# Nanobody variants against a DUF4286 domain-containing protein

Target, a DUF4286 domain-containing protein from Dysgonomonas: MIIFNTTFHVEDEVCNDYIRFIKDVYIIKATSSGFLHEPRFARIHAQHEESGTSYSLQFKVKNVDTLNHWYAIEGEALQKELTSLFGNKALGFVTLLEEISL

Starting nanobody (numbered sequentially, not by an antibody scheme): DVQLVESGGGLVQPGGSLRLSCAASGFTDSTRTMGWFRQAPGKEREFIGAINVGSGLTFYAVSVKGRFTISRDNSKNTLYLQMNSLRPEDTAVYYCAAGTNPLAFKAEDYDYWGQGTLVTVSS

In silico complex, binder last:
């Protein structure tokens, strides 16, 4: 199982709109096809005093091929929608995590 | 034909910084991802990170997160790798690559490769 994590750095002026978009639009659309599941959305605790706030948005997905399929049919468009709303005020980067059995 | 030319490699001391550039040309509508790899002597090519050219979303290998940053200048079709806090184990030939998968994490997902630029981290 792969964890699709996107970390967003979000400027203060758009934080409320960003959170609303993630909760009301992004997560709903991202999970609608059934490829991505178990959404987790969290604010990242900063030890520093930089402007803005970072957020982690995670989904579980079966494997990287499934993630790429989802990204091609829906994910790229969803990321473009986020960018059209927030521009460079909500910049994301992806880290893929592989679950290790406990 | 997609052509990729890396530059900016060189000798740097441990703890130092270096910025690599990848000049890209000949992109088609099917080019979805640009990425960076490295290959140390005697080792396999290692994924560093990449960017989806359509959405601007970046992704990184865990081994370099927090030290390396990928960015792209769309107006110049140039991909950058900013490397900070360099260590001797970062010594490698660094490669720019392009591929058709929107999220490409493995070398086999990339169709086009540059010739590489050498980064040496040594006292």
């Amino acid at each position: 199982m792969i964890i699709f994590n996107t970390t967003f750095h979000v400027e203060d002026e758009v934080c409320n709109d960003y959170i609303r978009f993630i909760k009301d639009v992004y997560i709903i659309k991202a999970t609608s096809s059934g490829f991505l599941h178990e959404p987790r959305f969290a604010r990242i605790h900063a030890q520093h005093e930089e402007s803005g706030t970072s957020y982690s948005l995670q989904f579980k997905v079966k494997n990287v091929d499934t993630l790429n399929h989802w990204y091609a049919i829906e994910g790229e468009a969803l990321q473009k929608e986020l960018t059209s709303l927030f521009g460079n005020k909500a910049l994301g980067f992806v880290t893929l995590l592989e679950e290790i059995s406990l | 034909d997609v052509q990729l030319v890396e530059s900016g490699g060189g000798l740097v001391q441990p703890g130092g910084s270096l910025r690599l550039s990848c000049a890209a040309s000949g992109f088609t509508d099917s080019t979805r991802t640009m990425g960076w790899f490295r290959q140390a002597p005697g080792k396999e090519r290692e994924f560093i990170g990449a960017i989806n050219v359509g959405s601007g979303l970046t992704f990184y290998a865990v081994s370099v997160k927090g030290r390396f940053t990928i960015s792209r200048d769309n107006s110049k079709n140039t991909l950058y790798l900013q490397m900070n806090s360099l260590r001797p184990e970062d010594t490698a030939v660094y490669y720019c690559a392009a591929g058709t998968n929107p999220l490409a994490f493995k070398a086999e997902d990339y169709d086009y490769w540059g010739q590489g630029t050498l980064v040496t981290v040594s006292s």

All structures and outcomes here are model predictions; none was measured in an experiment.

## Leu103Phe

Leu103Phe, in the binder's CDR3, gave a large predicted gain and became the incumbent. Leucine had rested against the target's helical Leu67 and Tyr71, with a backbone hydrogen bond to Asn68. Phenylalanine kept all of these and also reached the target's strand residues Phe4 and Val94. The larger ring probably filled a hydrophobic space between helix and sheet more completely.

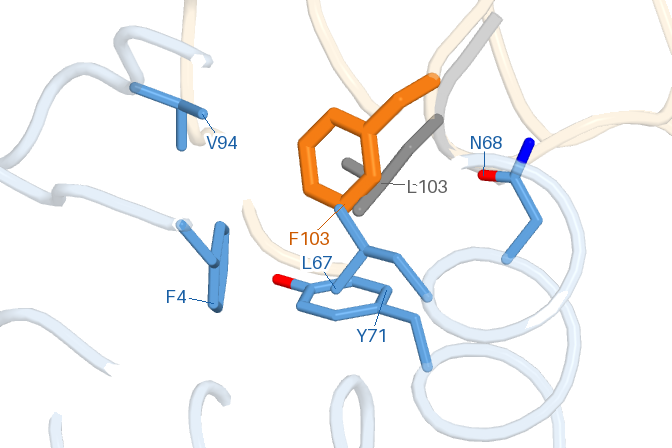
Leu103Phe, with the old side chain in gray, the new one in orange, and target Phe4, Leu67, Asn68, Tyr71 and Val94 in blue. Only one of the repeated predictions is pictured each time, with dashes for its possible hydrogen bonds; the text goes by what most predictions agree on, which may be fewer bonds.

## Thr58Leu

Thr58Leu, in CDR2, left the modelled interaction about the same, and the incumbent stayed. Both residues formed a backbone-to-backbone hydrogen bond with target Val94. Such a bond needs no particular side chain, which may be why swapping a small polar group for a hydrophobic one mattered little.

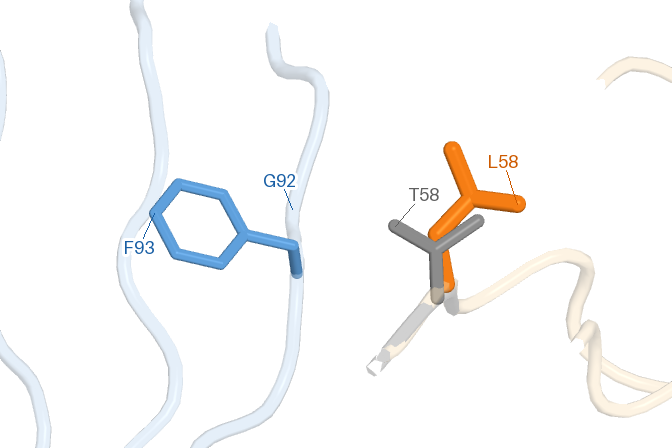
Thr58Leu beside target Gly92 and Phe93.

## Asn101Gly

The CDR3 mutation Asn101Gly caused a large predicted loss. Asparagine had only grazed target Asn68, as did glycine, so the direct contacts did not explain the result. Glycine's backbone freedom may have loosened the loop that presented binder Pro102 and Phe103.

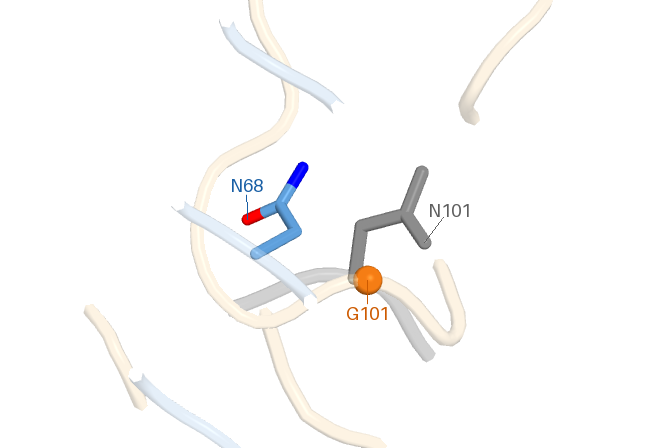
Asn101Gly near target Asn68.

## Phe103Trp

With Phe103Trp, the modelled interaction became much weaker. Phenylalanine had fitted among target Phe4, Leu67, Tyr71 and Val94, whereas the tryptophan variant could not be placed reliably on the target. The double ring was plausibly too bulky for that space, although there was no dependable structure to confirm it.

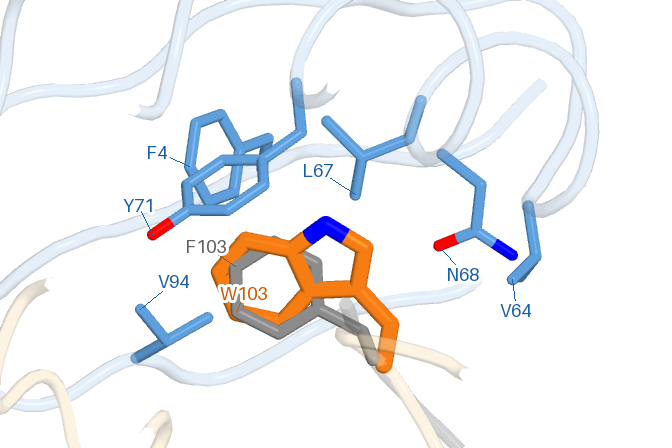
Phe103Trp with target Phe4, Val64, Leu67, Asn68, Tyr71 and Val94.

## Asn52Glu

Asn52Glu, in CDR2, weakened the modelled interaction. Asparagine had made only glancing contact with target Tyr71 and Glu76. Glutamate packed against Tyr71 and hydrogen-bonded to it, but brought a negative charge close to Glu76, and the backbone bond from binder Gly54 to that residue disappeared. Repulsion between the carboxylates probably outweighed the new contacts.

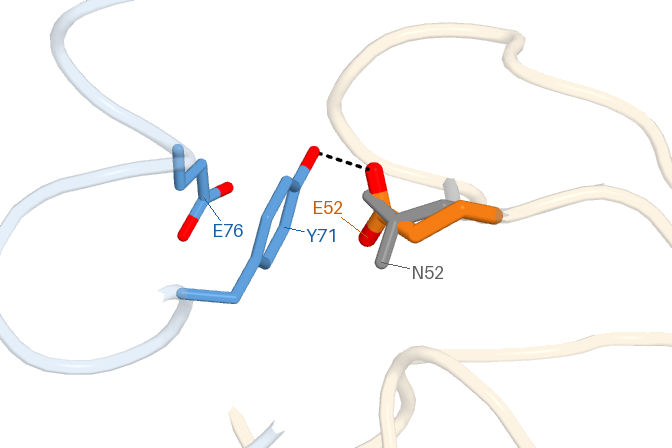
Asn52Glu next to target Tyr71 and Glu76.

## Val53Thr+Ser55Gly

The CDR2 pair Val53Thr+Ser55Gly produced a predicted loss. Position 53 had no consistent target contact with either side chain. Ser55 had hydrogen-bonded to target Tyr71 and lain against both Tyr71 and Gln79; glycine offered only a backbone bond to Tyr71. Losing the serine's packing may have hurt, but the effects of the two mutations could not be separated.

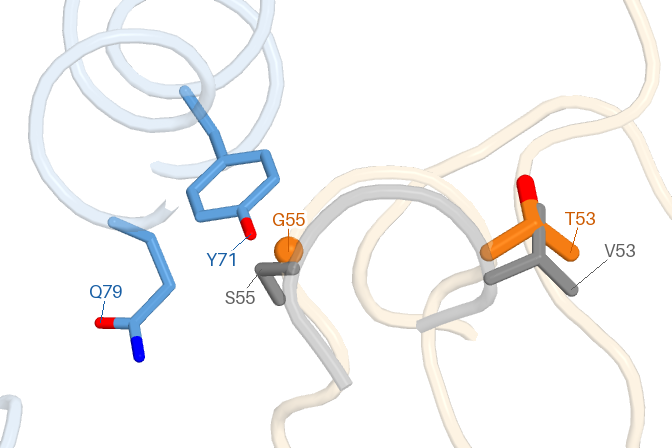
Val53Thr+Ser55Gly with target Tyr71 and Gln79.

## Thr58Gln

Thr58Gln made no appreciable difference to the prediction and was not kept. The main-chain hydrogen bond to target Val94 persisted, and no other contact changed. Like leucine before it, the longer polar side chain found no partner on the target.

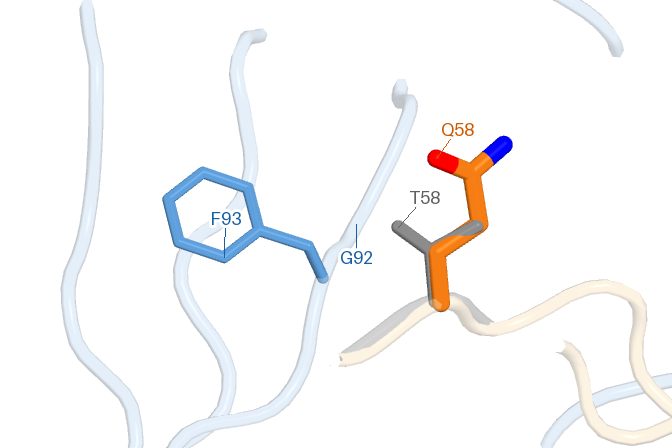
Thr58Gln alongside target Gly92 and Phe93.

## Thr58Pro

Thr58Pro strengthened the modelled interaction and joined Phe103 in the incumbent. Proline preserved the backbone bond with target Val94 and added packing against Phe93. The binder's framework residue Tyr60 also gained contact with that phenylalanine and a backbone bond to target Val94, although some contacts elsewhere lapsed, including binder Leu57 against target Thr6. The proline ring may have both supplied a nonpolar surface and held this stretch in a shape suited to the target strand.

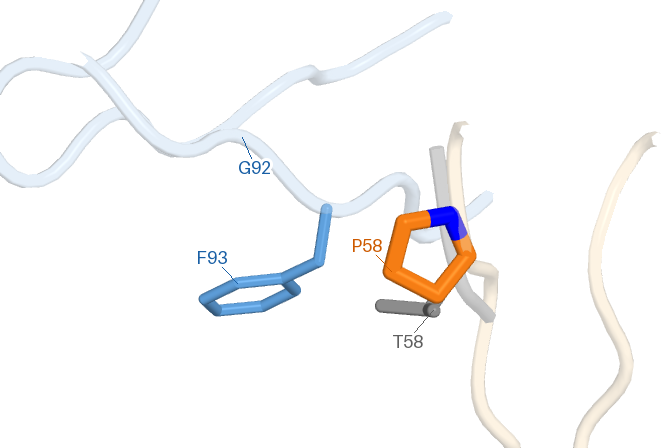
Thr58Pro with target Gly92 and Phe93.

## Phe59Leu

A predicted loss followed Phe59Leu, in CDR2. Phenylalanine had leaned on target Val94, while leucine touched Val94, Thr95 and Leu96. Despite this wider reach, the backbone bond between binder Tyr60 and target Val94 was lost. The aromatic ring may have supported the local strand geometry better, though the contacts alone did not settle the cause.

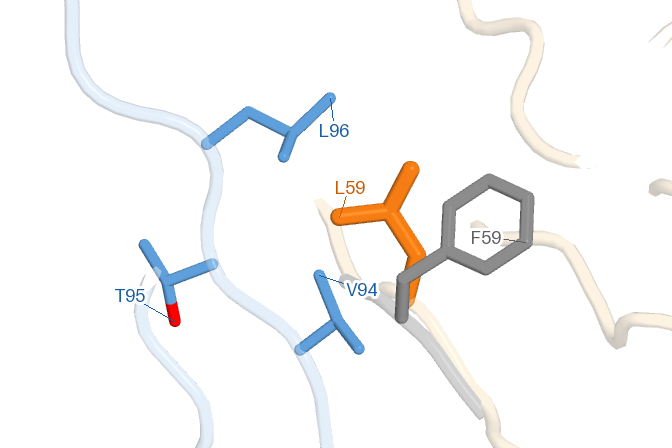
Phe59Leu beside target Val94, Thr95 and Leu96.

## Pro102Glu+Phe103Tyr

Pro102Glu+Phe103Tyr, both in CDR3, made the modelled interaction far weaker. In the incumbent, Pro102 lay against target Asn68 and Tyr71, and Phe103 occupied the neighbouring hydrophobic site. The variant had no trustworthy binding arrangement. Adding a charge and a hydroxyl to this largely nonpolar contact could have been costly, as could losing proline's rigidity, but neither mutation was tested alone.

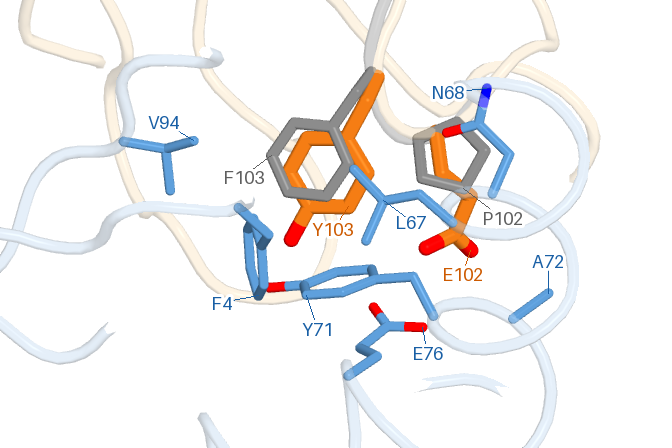
Pro102Glu+Phe103Tyr laid onto the incumbent's pose, with target Phe4, Leu67, Asn68, Tyr71, Ala72, Glu76 and Val94.

## Phe105Leu

Phe105Leu, in CDR3, was essentially neutral in the prediction, so the incumbent stood. Leucine covered target Leu96 as phenylalanine had, suggesting that this contact did not require an aromatic ring. Elsewhere, binder Arg32 gained packing against target Ala72, while binder Tyr60 lost its contacts with target Phe93 and Val94.

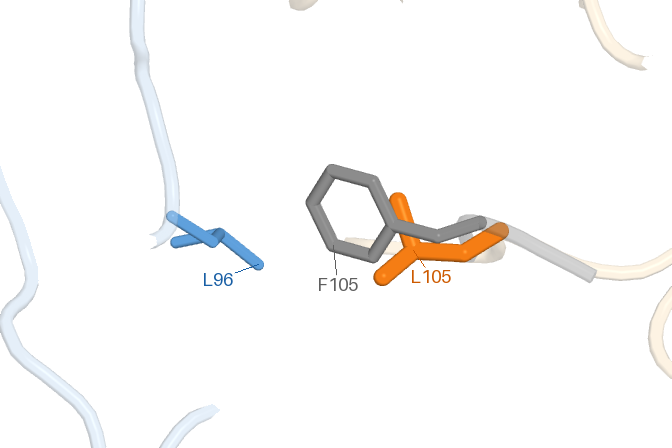
Phe105Leu next to target Leu96.

## Asn101Leu+Phe105Tyr

Asn101Leu+Phe105Tyr brought a predicted gain, and both CDR3 mutations entered the incumbent. Their own contacts hardly changed: position 101 still only brushed target Asn68, and position 105 still sat against target Leu96. Binder Arg32 and Pro102 both gained packing against target Ala72, while binder Tyr60 lost its backbone bond to target Val94. The loops may have settled better against the helix, but neither mutation could be credited individually.

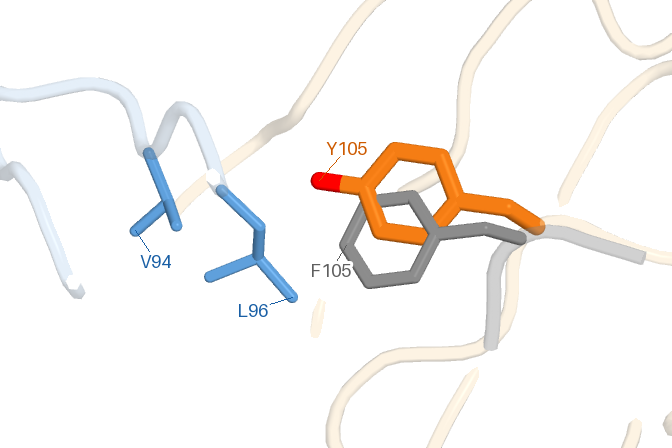
Phe105Tyr with target Val94 and Leu96.

## Phe103Thr

Phe103Thr led to a large predicted loss. Threonine kept the backbone bond to target Asn68, added another hydrogen bond to it and still touched Tyr71, but no longer reached target Phe4, Leu67 or Val94. Binder Ser55 also switched its hydrogen bond from target Tyr71 to Gln79. The extra polar contact apparently could not make up for vacating the hydrophobic site.

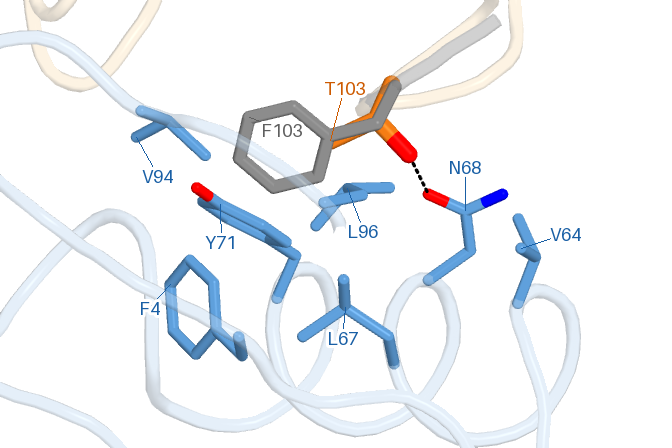
Phe103Thr among target Phe4, Val64, Leu67, Asn68, Tyr71, Val94 and Leu96.

## Phe59Tyr

The modelled interaction was practically unchanged by Phe59Tyr, which was not carried forward. Tyrosine met target Val94 just as phenylalanine had, and its hydroxyl added no contact. Together with the leucine variant, this suggested that position 59 preferred an aromatic ring, with or without a hydroxyl.

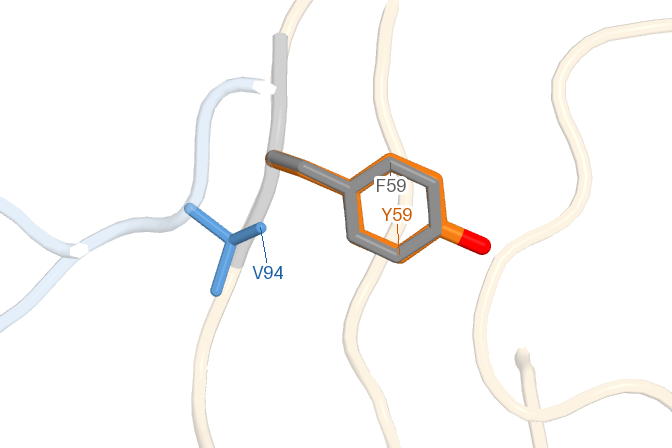
Phe59Tyr beside target Val94.

## Leu57Asp

Leu57Asp, in CDR2, sharply weakened the modelled interaction. Leucine had bridged Gln79 on the target helix and Gly92 and Val94 on the target strand. With aspartate, the binder's position became uncertain. A short, charged side chain was probably a poor substitute here, since it offered less nonpolar surface and would be costly to remove from water.

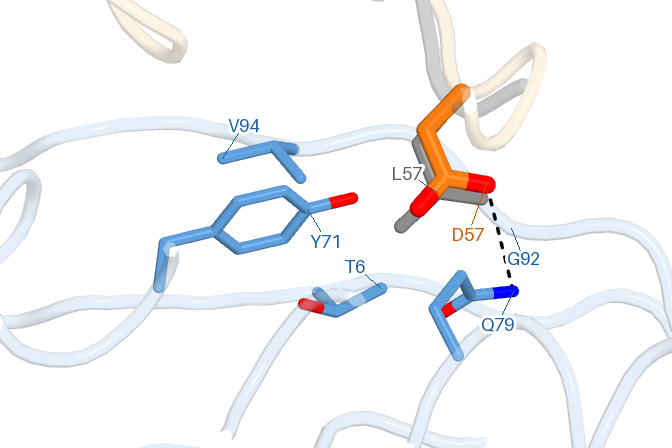
Leu57Asp with target Thr6, Tyr71, Gln79, Gly92 and Val94.

## Arg32Ile

In CDR1, Arg32Ile resulted in a large predicted loss. Arginine had formed a salt bridge with target Glu76 and rested against Ala72, whereas isoleucine made no lasting target contact. Packing of binder Ser55 against target Tyr71, and of binder Pro102 against target Ala72, also disappeared. Isoleucine seemed to lack both the reach and the charge to engage this part of the helix.

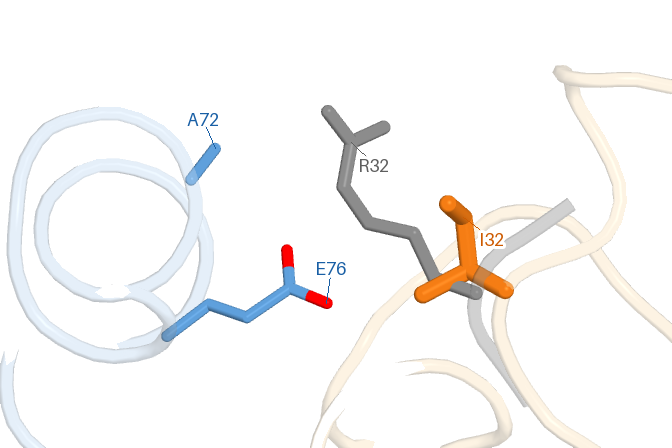
Arg32Ile near target Ala72 and Glu76.

## Ser55Gly+Pro102Ala

The modelled interaction was much weaker with Ser55Gly+Pro102Ala, which spanned CDR2 and CDR3. Glycine lost the serine's hydrogen bond to target Tyr71 and only skimmed Tyr71, Gln79 and Thr83. Proline had packed against target Asn68, Tyr71 and Ala72; alanine kept only the Tyr71 packing, though it made a backbone bond to Asn68. Both mutations trimmed side chains around the same tyrosine and probably added flexibility, but their shares of the loss remained unknown.

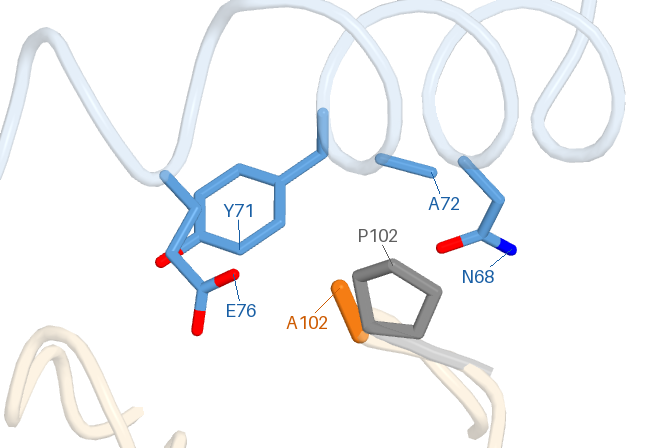
Pro102Ala with target Asn68, Tyr71, Ala72 and Glu76.

## Arg32Tyr

Arg32Tyr gave a large predicted loss. Tyrosine made only marginal contact with target Glu76, replacing neither the salt bridge nor the packing against Ala72. Binder Asn52, Ser55 and Pro102 also lost some packing against the helix. Since a large polar aromatic fared as poorly as isoleucine, arginine's positive charge and long, flexible reach were probably what mattered.

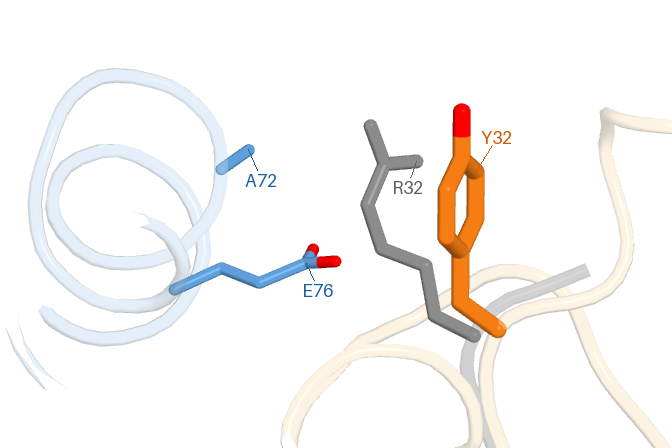
Arg32Tyr beside target Ala72 and Glu76.

## The final design

The best design overall was the last incumbent, Thr58Pro+Asn101Leu+Leu103Phe+Phe105Tyr. It showed a large predicted gain over the starting nanobody, and its interface was modelled with confidence.

Final sequence: DVQLVESGGGLVQPGGSLRLSCAASGFTDSTRTMGWFRQAPGKEREFIGAINVGSGLPFYAVSVKGRFTISRDNSKNTLYLQMNSLRPEDTAVYYCAAGTLPFAYKAEDYDYWGQGTLVTVSS

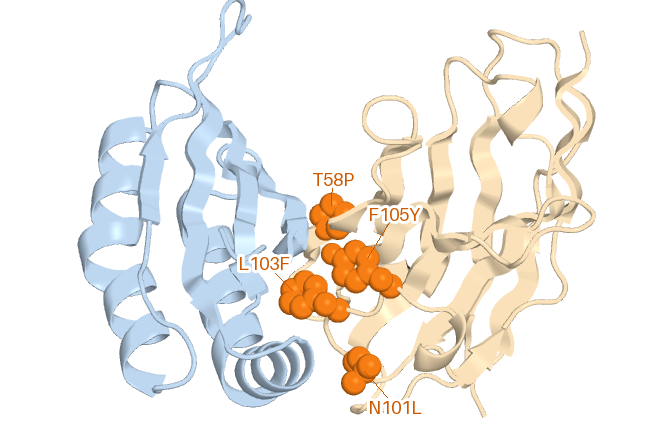
The whole final complex, with the target in pale blue, the binder in pale orange and the side chains that differ from the start as orange spheres.

## What this target wants from a binder

The predictions favored a binder that covered both the target's helical face around Tyr71 and its strand around Val94. Between them, binder position 103 did best with phenylalanine, apparently for its size and nonpolar ring: leucine and threonine reached less of the site, and tryptophan gave no reliable fit. Along the helix, the predictions favored a positively charged Arg32 opposite target Glu76 and a neutral Asn52 nearby. Binder Ser55 and Pro102 both engaged target Tyr71, although they were only ever changed in double mutations.

Along the strand, the favored binder residues were a hydrophobic Leu57, a proline at 58 that kept the backbone bond to target Val94, and an aromatic ring at 59. Position 105 accepted phenylalanine, leucine or tyrosine against target Leu96, and Leu101 with Tyr105 was favored as a pair.

The predictions argued against acidic residues at binder positions 52 and 57, glycine at 101, and giving up the salt bridge at 32. Extra contacts were not enough in themselves: new hydrogen bonds accompanied predicted losses when they came with like charges side by side or with less hydrophobic packing.